# Editing a minibinder against a C_GCAxxG_C_C family protein

The target was a C_GCAxxG_C_C family protein from a Bacillota bacterium.

Target sequence: MTIYYTKYWRLIGMKKYLEKIHDMYWNHDLNCATTIIKVLAKKFSFKINKQVIDGLIAIPGGAKHGELCGLVIGPIMFIGMYGRNKGLNEKEIKKICYDFTEGFKDKFYNLQCRKLRPEGFKPSNPSHLCEELTKKVVVYTIYFIENKL

Starting binder sequence: MKKLSKIKRKMLREMIEVLKVLYDEPMAKSQLYVKANSSYYEEVAKMSDEEVERIMDKAQQLFKDWFNGNDQ

Modelled complex:
């Protein structure tokens, strides 16, 4: 029983986080960086202080300038906080975040919010337009963290 | 045994739901040999335990392929 579930555990456990992402966008109107960091915090049972969440309010795209994607920012901030809590030093955190970001670029082909949105970028566009990308990035990030940390 | 069989089917259904998000739905169904003319929920319910296990193995491989960039 336990060995059988271990073989498939990573794929099986993802559905509830995908549903949580939908809820966060449509029922709570959260931005992409906040959405993904809250899901990661839940998955890894790690408390994110309110001050961090407040700091993420305007972060995606560099205050809506279409620059660095909040779906890159959220994960690397989480890796920093979670990795430091697990005893990793600053050099190790920088390397892991660099590797994450390189992997993101290889998988999703861009780091810029304006390039990742297939229907174009406007500051007035709602955050939930990134829902499908957020779901893919959450699955990628969880698997990345479980293999690297 | 009847309880374990239900757990396996639930597991496969959840794996398929995740793969539909990672891949497009027609590709995920094609790669898993799930018939396009029926709900995969109904199809999974009718499968033998051996069939469910084979498809779960394929689903796991599709996930690994996706993560490693081998999904095209």
């Amino acid at each position: 029983m336990t060995i059988y579930y271990t073989k498939y555990w990573r794929l099986i456990g993802m559905k509830k986080y995908l549903e949580k992402i939908h809820d966060m966008y449509w029922n709570h109107d959260l931005n992409c960086a906040t959405t993904i960091i809250k899901v990661l915090a839940k998955k890894f049972s790690f408390k994110i202080n309110k001050q961090v969440i407040d700091g993420l309010i305007a972060i995606p795209g560099g205050a809506k300038h279409g620059e660095l994607c909040g779906l890159v920012i959220g994960p690397i901030m989480f890796i920093g906080m979670y990795g430091r809590n697990k005893g990793l030093n600053e050099k190790e955190i920088k390397k892991i975040c660099y590797d994450f970001t390189e992997g993101f670029k290889d998988k999703f082909y861009n780091l810029q919010c304006r390039k990742l949105r297939p229907e174009g970028f406007k500051p007035s566009n709602p955050s939930h337009l990134c829902e499908e990308l957020t779901k893919k990035v959450v699955v990628y990030t969880i698997y990345f963290i479980e293999n690297k940390l | 045994m009847k309880k374990l069989s239900k757990i396996k089917r639930k597991m496969l259904r959840e794996m398929i739901e995740v793969l539909k998000v990672l891949y497009d739905e027609p590709m995920a169904k094609s790669q898993l040999y799930v018939k396009a003319n029926s709900s995969y929920y109904e199809e999974v319910a009718k499968m033998s335990d051996e069939e469910v296990e084979r498809i779960m193995d394929k689903a796991q491989q599709l996930f690994k392929d996706w993560f490693n960039g081998n999904d095209q």

All structures and binding effects described here were computed, not measured.

## Trial 1: E53L/W66V

E53L/W66V was predicted to weaken binding greatly relative to the starting design, which remained the running best. In binder helix 4, E53 had rested against target Y4, while W66 had contacted target K107, K136 and Y140 and made a backbone hydrogen bond to K107. The variant could not be placed reliably on the target. Valine's inability to replace a broad indole ring was a plausible cause, although the edits were not separated.

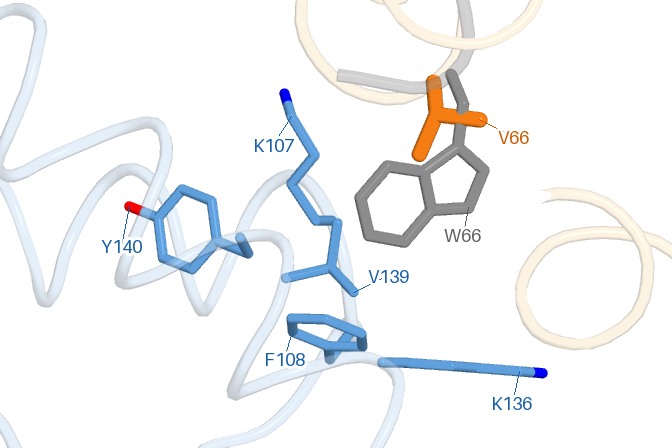
W66V near target K107, F108, K136, V139 and Y140, with the old side chain gray, the new one orange and target residues blue. The close-ups each come from a single predicted structure, whose polar contacts are dashed; the description keeps to bonds found in a majority of the models.

## Trial 2: E14D

E14D was expected to enhance affinity and was carried forward. In binder helix 1, E14 had lain against target K15; aspartate kept that contact and added a salt bridge. Because the charge was unchanged, the shorter side chain probably positioned its carboxylate better, outweighing a new close approach between the positive charges of binder K10 and target K15.

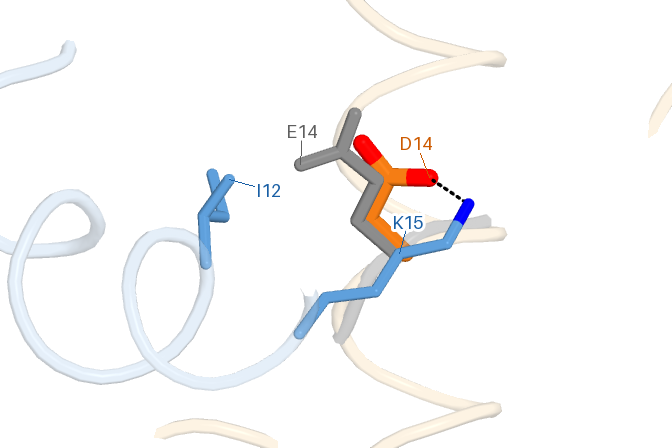
E14D beside target I12 and K15.

## Trial 3: F63Y/K64E

Predicted binding strengthened with F63Y/K64E, making this the running best. In helix 4, the ring at position 63 kept its contacts with target L11 and V139 but exchanged R10 and Y143 for M14. Binder K64 had only grazed target Y143, and E64 had no consistent partner. Tyrosine may have fitted the hydrophobic patch better, or the added negative charge may have suited this lysine-rich site; neither edit was tested alone.

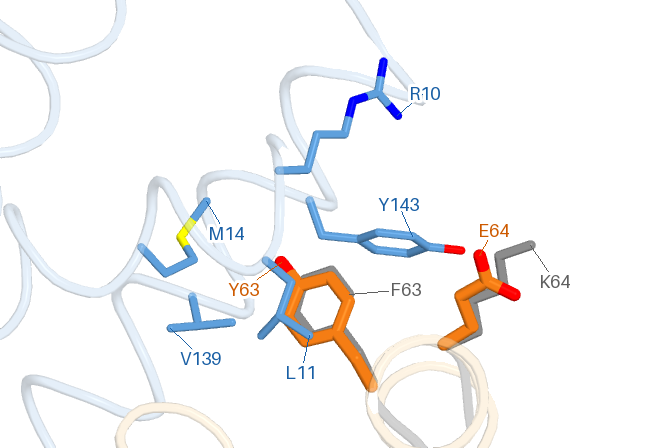
F63Y/K64E with target R10, L11, M14, V139 and Y143.

## Trial 4: D57L/F67Y

D57L/F67Y was expected to reduce affinity and was discarded. In helix 4, D57 had formed a salt bridge with target K7 and a hydrogen bond to target Y8, neither of which a leucine side chain can make. Binder Y67 contacted target Y140, Y143 and F144, whereas F67 had met V139 and Y143. The lost polar pairings probably outweighed any aromatic gain.

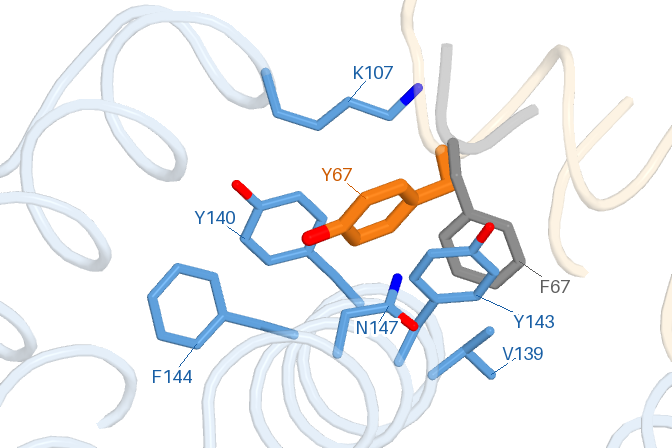
F67Y with target K107, V139, Y140, Y143, F144 and N147.

## Trial 5: L22F/E53L

L22F/E53L was predicted to weaken binding, so the running best stood. In helix 1, F22 reached target K136 as well as V139. Binder L53 still lay against target Y4 but lacked glutamate's hydrogen bond, and binder W66 lost contact with target V139. The missing bond or crowding by the larger ring could have been responsible.

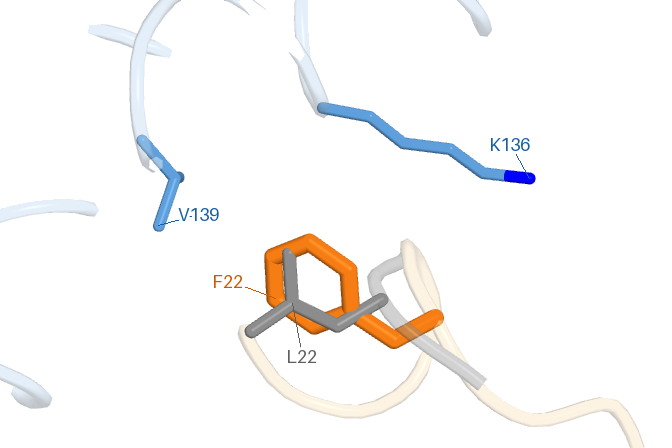
L22F beside target K136 and V139.

## Trial 6: A28P

A28P left expected affinity essentially unchanged and was not kept. Neither residue at this helix 2 position engaged the target consistently. Binder Y63 lost its contact with target M14, suggesting that this contact alone mattered little.

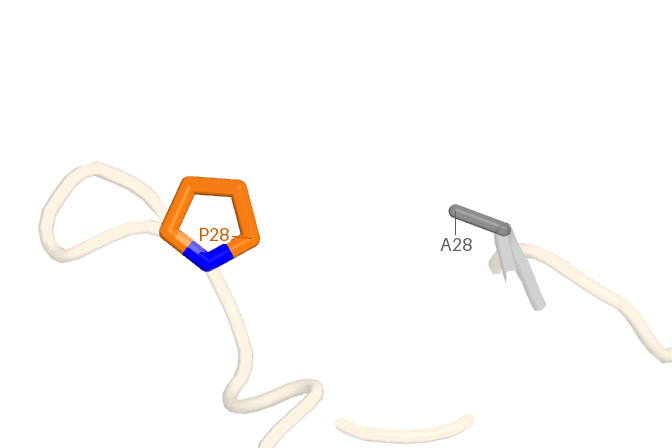
A28P, with the old binder superimposed on the new pose and no target residue near enough to draw.

## Trial 7: E17R/M56S

E17R/M56S was expected to reduce affinity sharply and was rejected. In helix 1, E17 had formed a salt bridge with target K15, though it also lay near target E19; in helix 4, M56 had leaned on target Y8. No dependable bound arrangement emerged for the variant. Arginine may have repelled the lysine, and small, polar serine may have left the tyrosine ring uncovered.

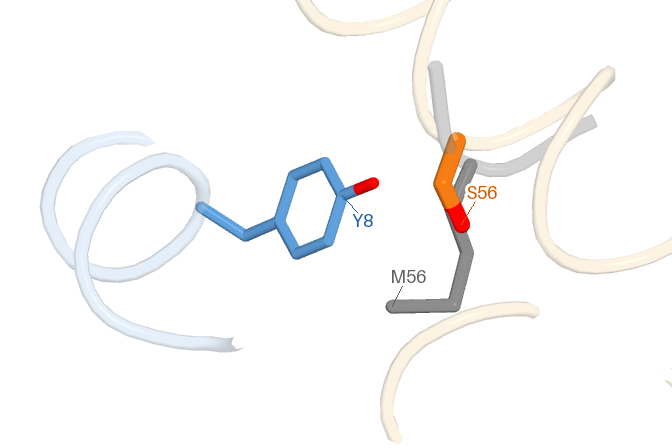
M56S near target Y8, with the variant superimposed on the earlier design's pose.

## Trial 8: V18E/V21A

With V18E/V21A, binding was predicted to weaken greatly, and neither edit was retained. Both valines belonged to helix 1: V18 had nestled among target L11, M14, K15 and L18, and V21 against target L18 and K135. The variant's placement was uncertain. Forcing a charge into largely hydrophobic surroundings was a likely penalty, perhaps compounded by alanine's shorter reach.

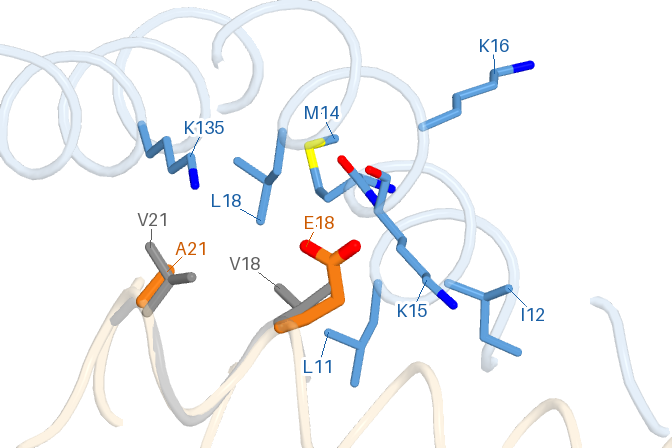
V18E/V21A superimposed on the earlier design's pose, near target residues including L11, M14, K15, L18 and K135.

## Trial 9: V21M/M56L

V21M/M56L was expected to reduce affinity substantially and was dropped. Binder M21 kept target L18 and K135 and added K136, while binder L56 still touched target Y8. These contacts did not explain so large a loss. Side-chain shape may have mattered at one or both positions, since preserving hydrophobic character was insufficient.

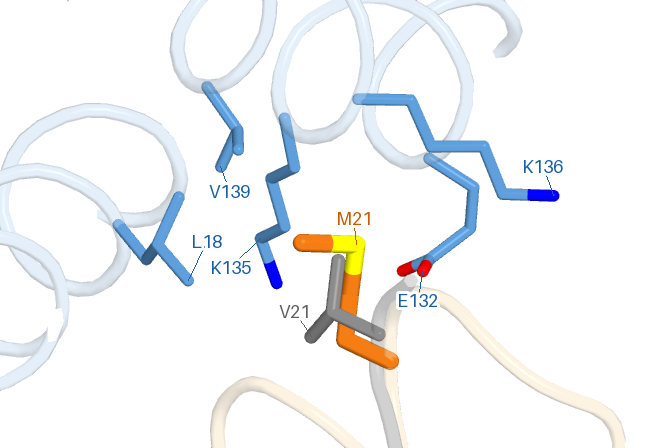
V21M with target L18, E132, K135, K136 and V139.

## Trial 10: M27K/F67L

M27K/F67L was predicted to strengthen binding and became the running best. Position 27, in helix 2, had no lasting target contact before or after. In helix 4, L67 kept target Y143 but gave up V139. Nearby, binder W66 gained contact with target F108, binder N68 hydrogen-bonded to target Y143, and binder D71 formed a salt bridge with target K107. The smaller leucine may have let this end of the binder settle better, although a contribution from K27 could not be excluded.

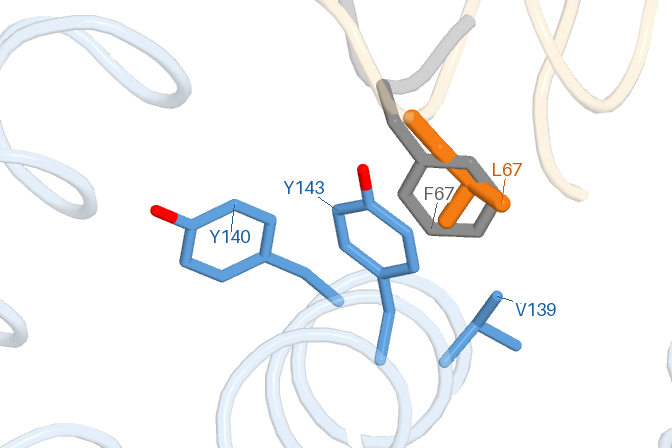
F67L beside target V139, Y140 and Y143.

## Trial 11: Y63M/G69P

Expected affinity fell with Y63M/G69P, and the pair was set aside. Binder M63 retained target L11 and M14 but traded V139 for R10. Position 69, in the loop after helix 4, only brushed target K107 in either form, yet the salt bridge from binder D71 to that lysine disappeared. Proline may have constrained the tail, or position 63 may have needed its ring.

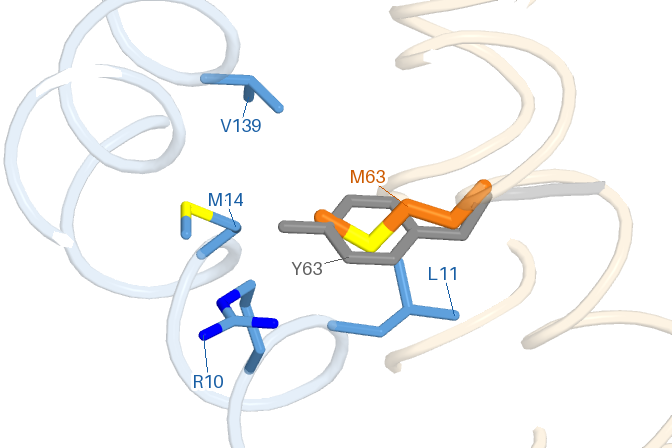
Y63M with target R10, L11, M14 and V139.

## Trial 12: E50D/K58A

E50D/K58A made no appreciable difference to predicted binding and was not adopted. Neither helix 4 position held a steady contact with the target. The salt bridge between binder E17 and target K15, lost in trial 10, returned without evident benefit.

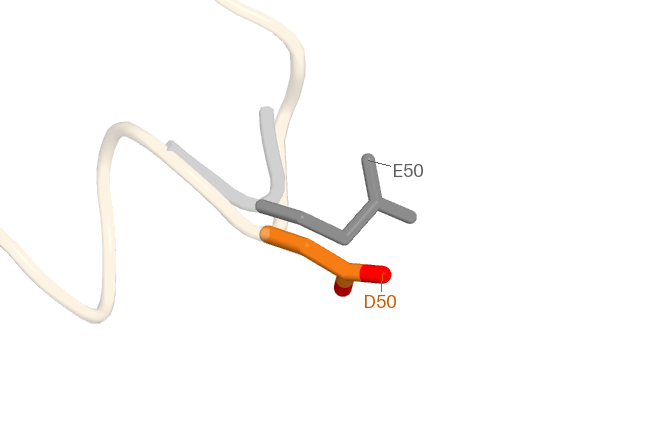
E50D, with no target residue close enough to show.

## Trial 13: D24S

D24S was expected to leave affinity about the same, and the running best was retained. Neither side chain at this loop position had a regular target partner, consistent with its charge being dispensable.

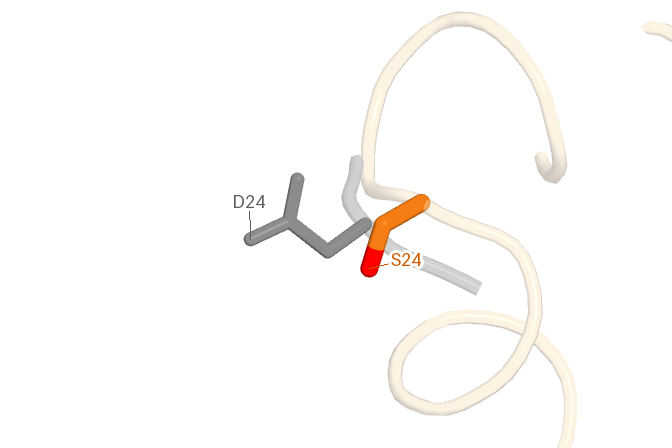
D24S, with no target residue within drawing range.

## Trial 14: E53D

Predicted binding held level with E53D, which was not carried forward. In the running best, E53 only skimmed target Y4 and Y8 from helix 4, whereas D53 hydrogen-bonded to Y4. A bond at the interface edge may have offered little over bonding to water.

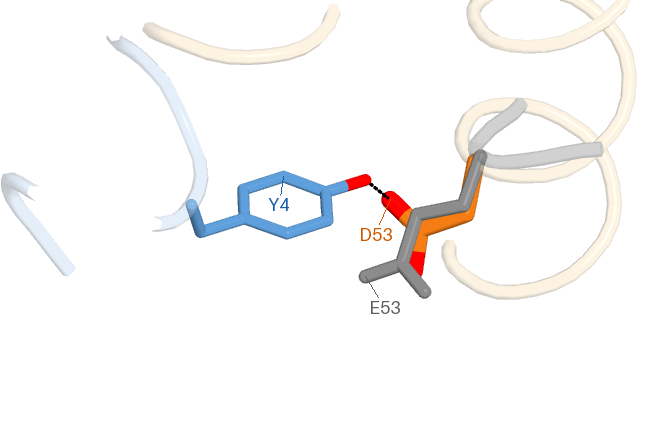
E53D beside target Y4.

## Trial 15: I7M/D24S

I7M/D24S had little effect on expected affinity and was not kept. In helix 1, the longer M7 reached target Y5, which I7 did not consistently touch in the running best. Binder position 24 remained unengaged. The added peripheral contact apparently counted for little.

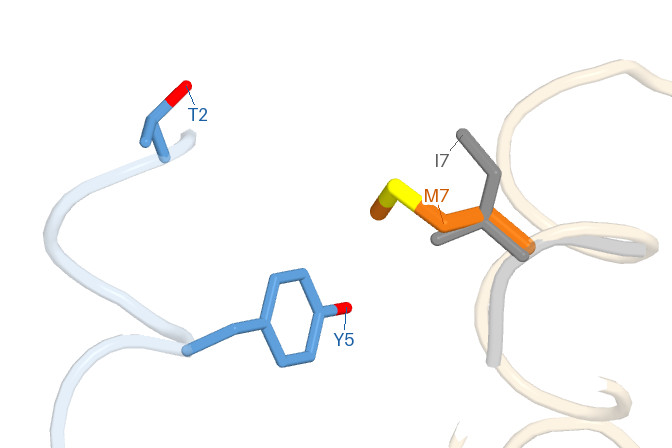
I7M near target T2 and Y5.

## Trial 16: Y40L/Q60A

Y40L/Q60A was predicted neither to strengthen nor to weaken binding appreciably, leaving the running best in place. Position 40, in helix 3, lacked a stable target contact either way. In helix 4, A60 met target Y8 as Q60 had, suggesting that the amide was unnecessary.

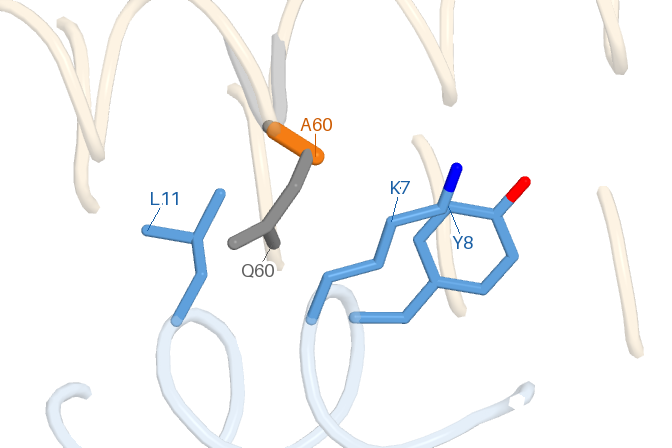
Q60A with target K7, Y8 and L11.

## The final design and the target's preferences

The best design overall came from trial 10 and carried E14D/M27K/F63Y/K64E/F67L. It was predicted to bind far more strongly than the starting design, with a confidently modelled interface.

Final binder sequence: MKKLSKIKRKMLRDMIEVLKVLYDEPKAKSQLYVKANSSYYEEVAKMSDEEVERIMDKAQQLYEDWLNGNDQ

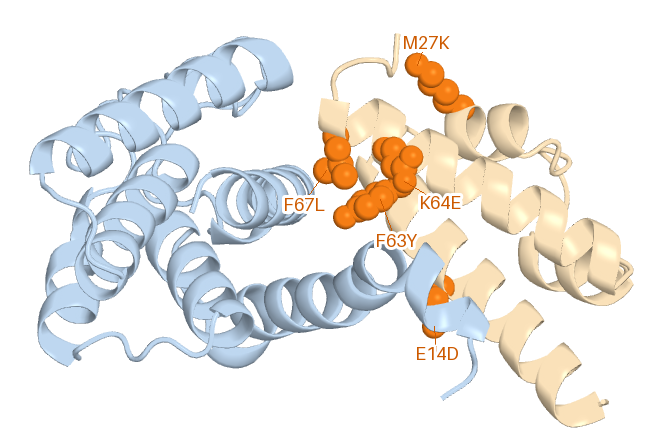
The whole final complex, with the target pale blue, the binder pale orange and side chains that differ from the start as orange spheres.

The predictions favored a hydrophobic face built from binder helices 1 and 4. Binder M11, M15 and M56 gathered around target Y8, while V18, V21 and L22 covered a patch spanning target L11, M14, L18, K135 and V139. Aromatic side chains appeared to suit binder positions 63 and 66, with tyrosine against target L11, M14 and V139 and tryptophan against target K107, K136 and Y140. Leucine sufficed at binder position 67, beside the hydrogen bond from N68 to target Y143.

Around this face, the predictions favored acidic partners for target lysines: binder D14 for K15, D57 for K7 and D71 for K107. Only the benefit of D14 was isolated by a single edit.

The changes to avoid came from paired edits, so individual blame remained uncertain. They included adding charge at binder position 18, reversing it at 17, removing it at 57, shrinking W66, enlarging L22, reshaping V21 or M56, and combining loss of the ring at 63 with proline in the tail. Both variants with leucine at 53 also lost predicted affinity, whereas extra peripheral contacts and most edits away from the interface left it about the same.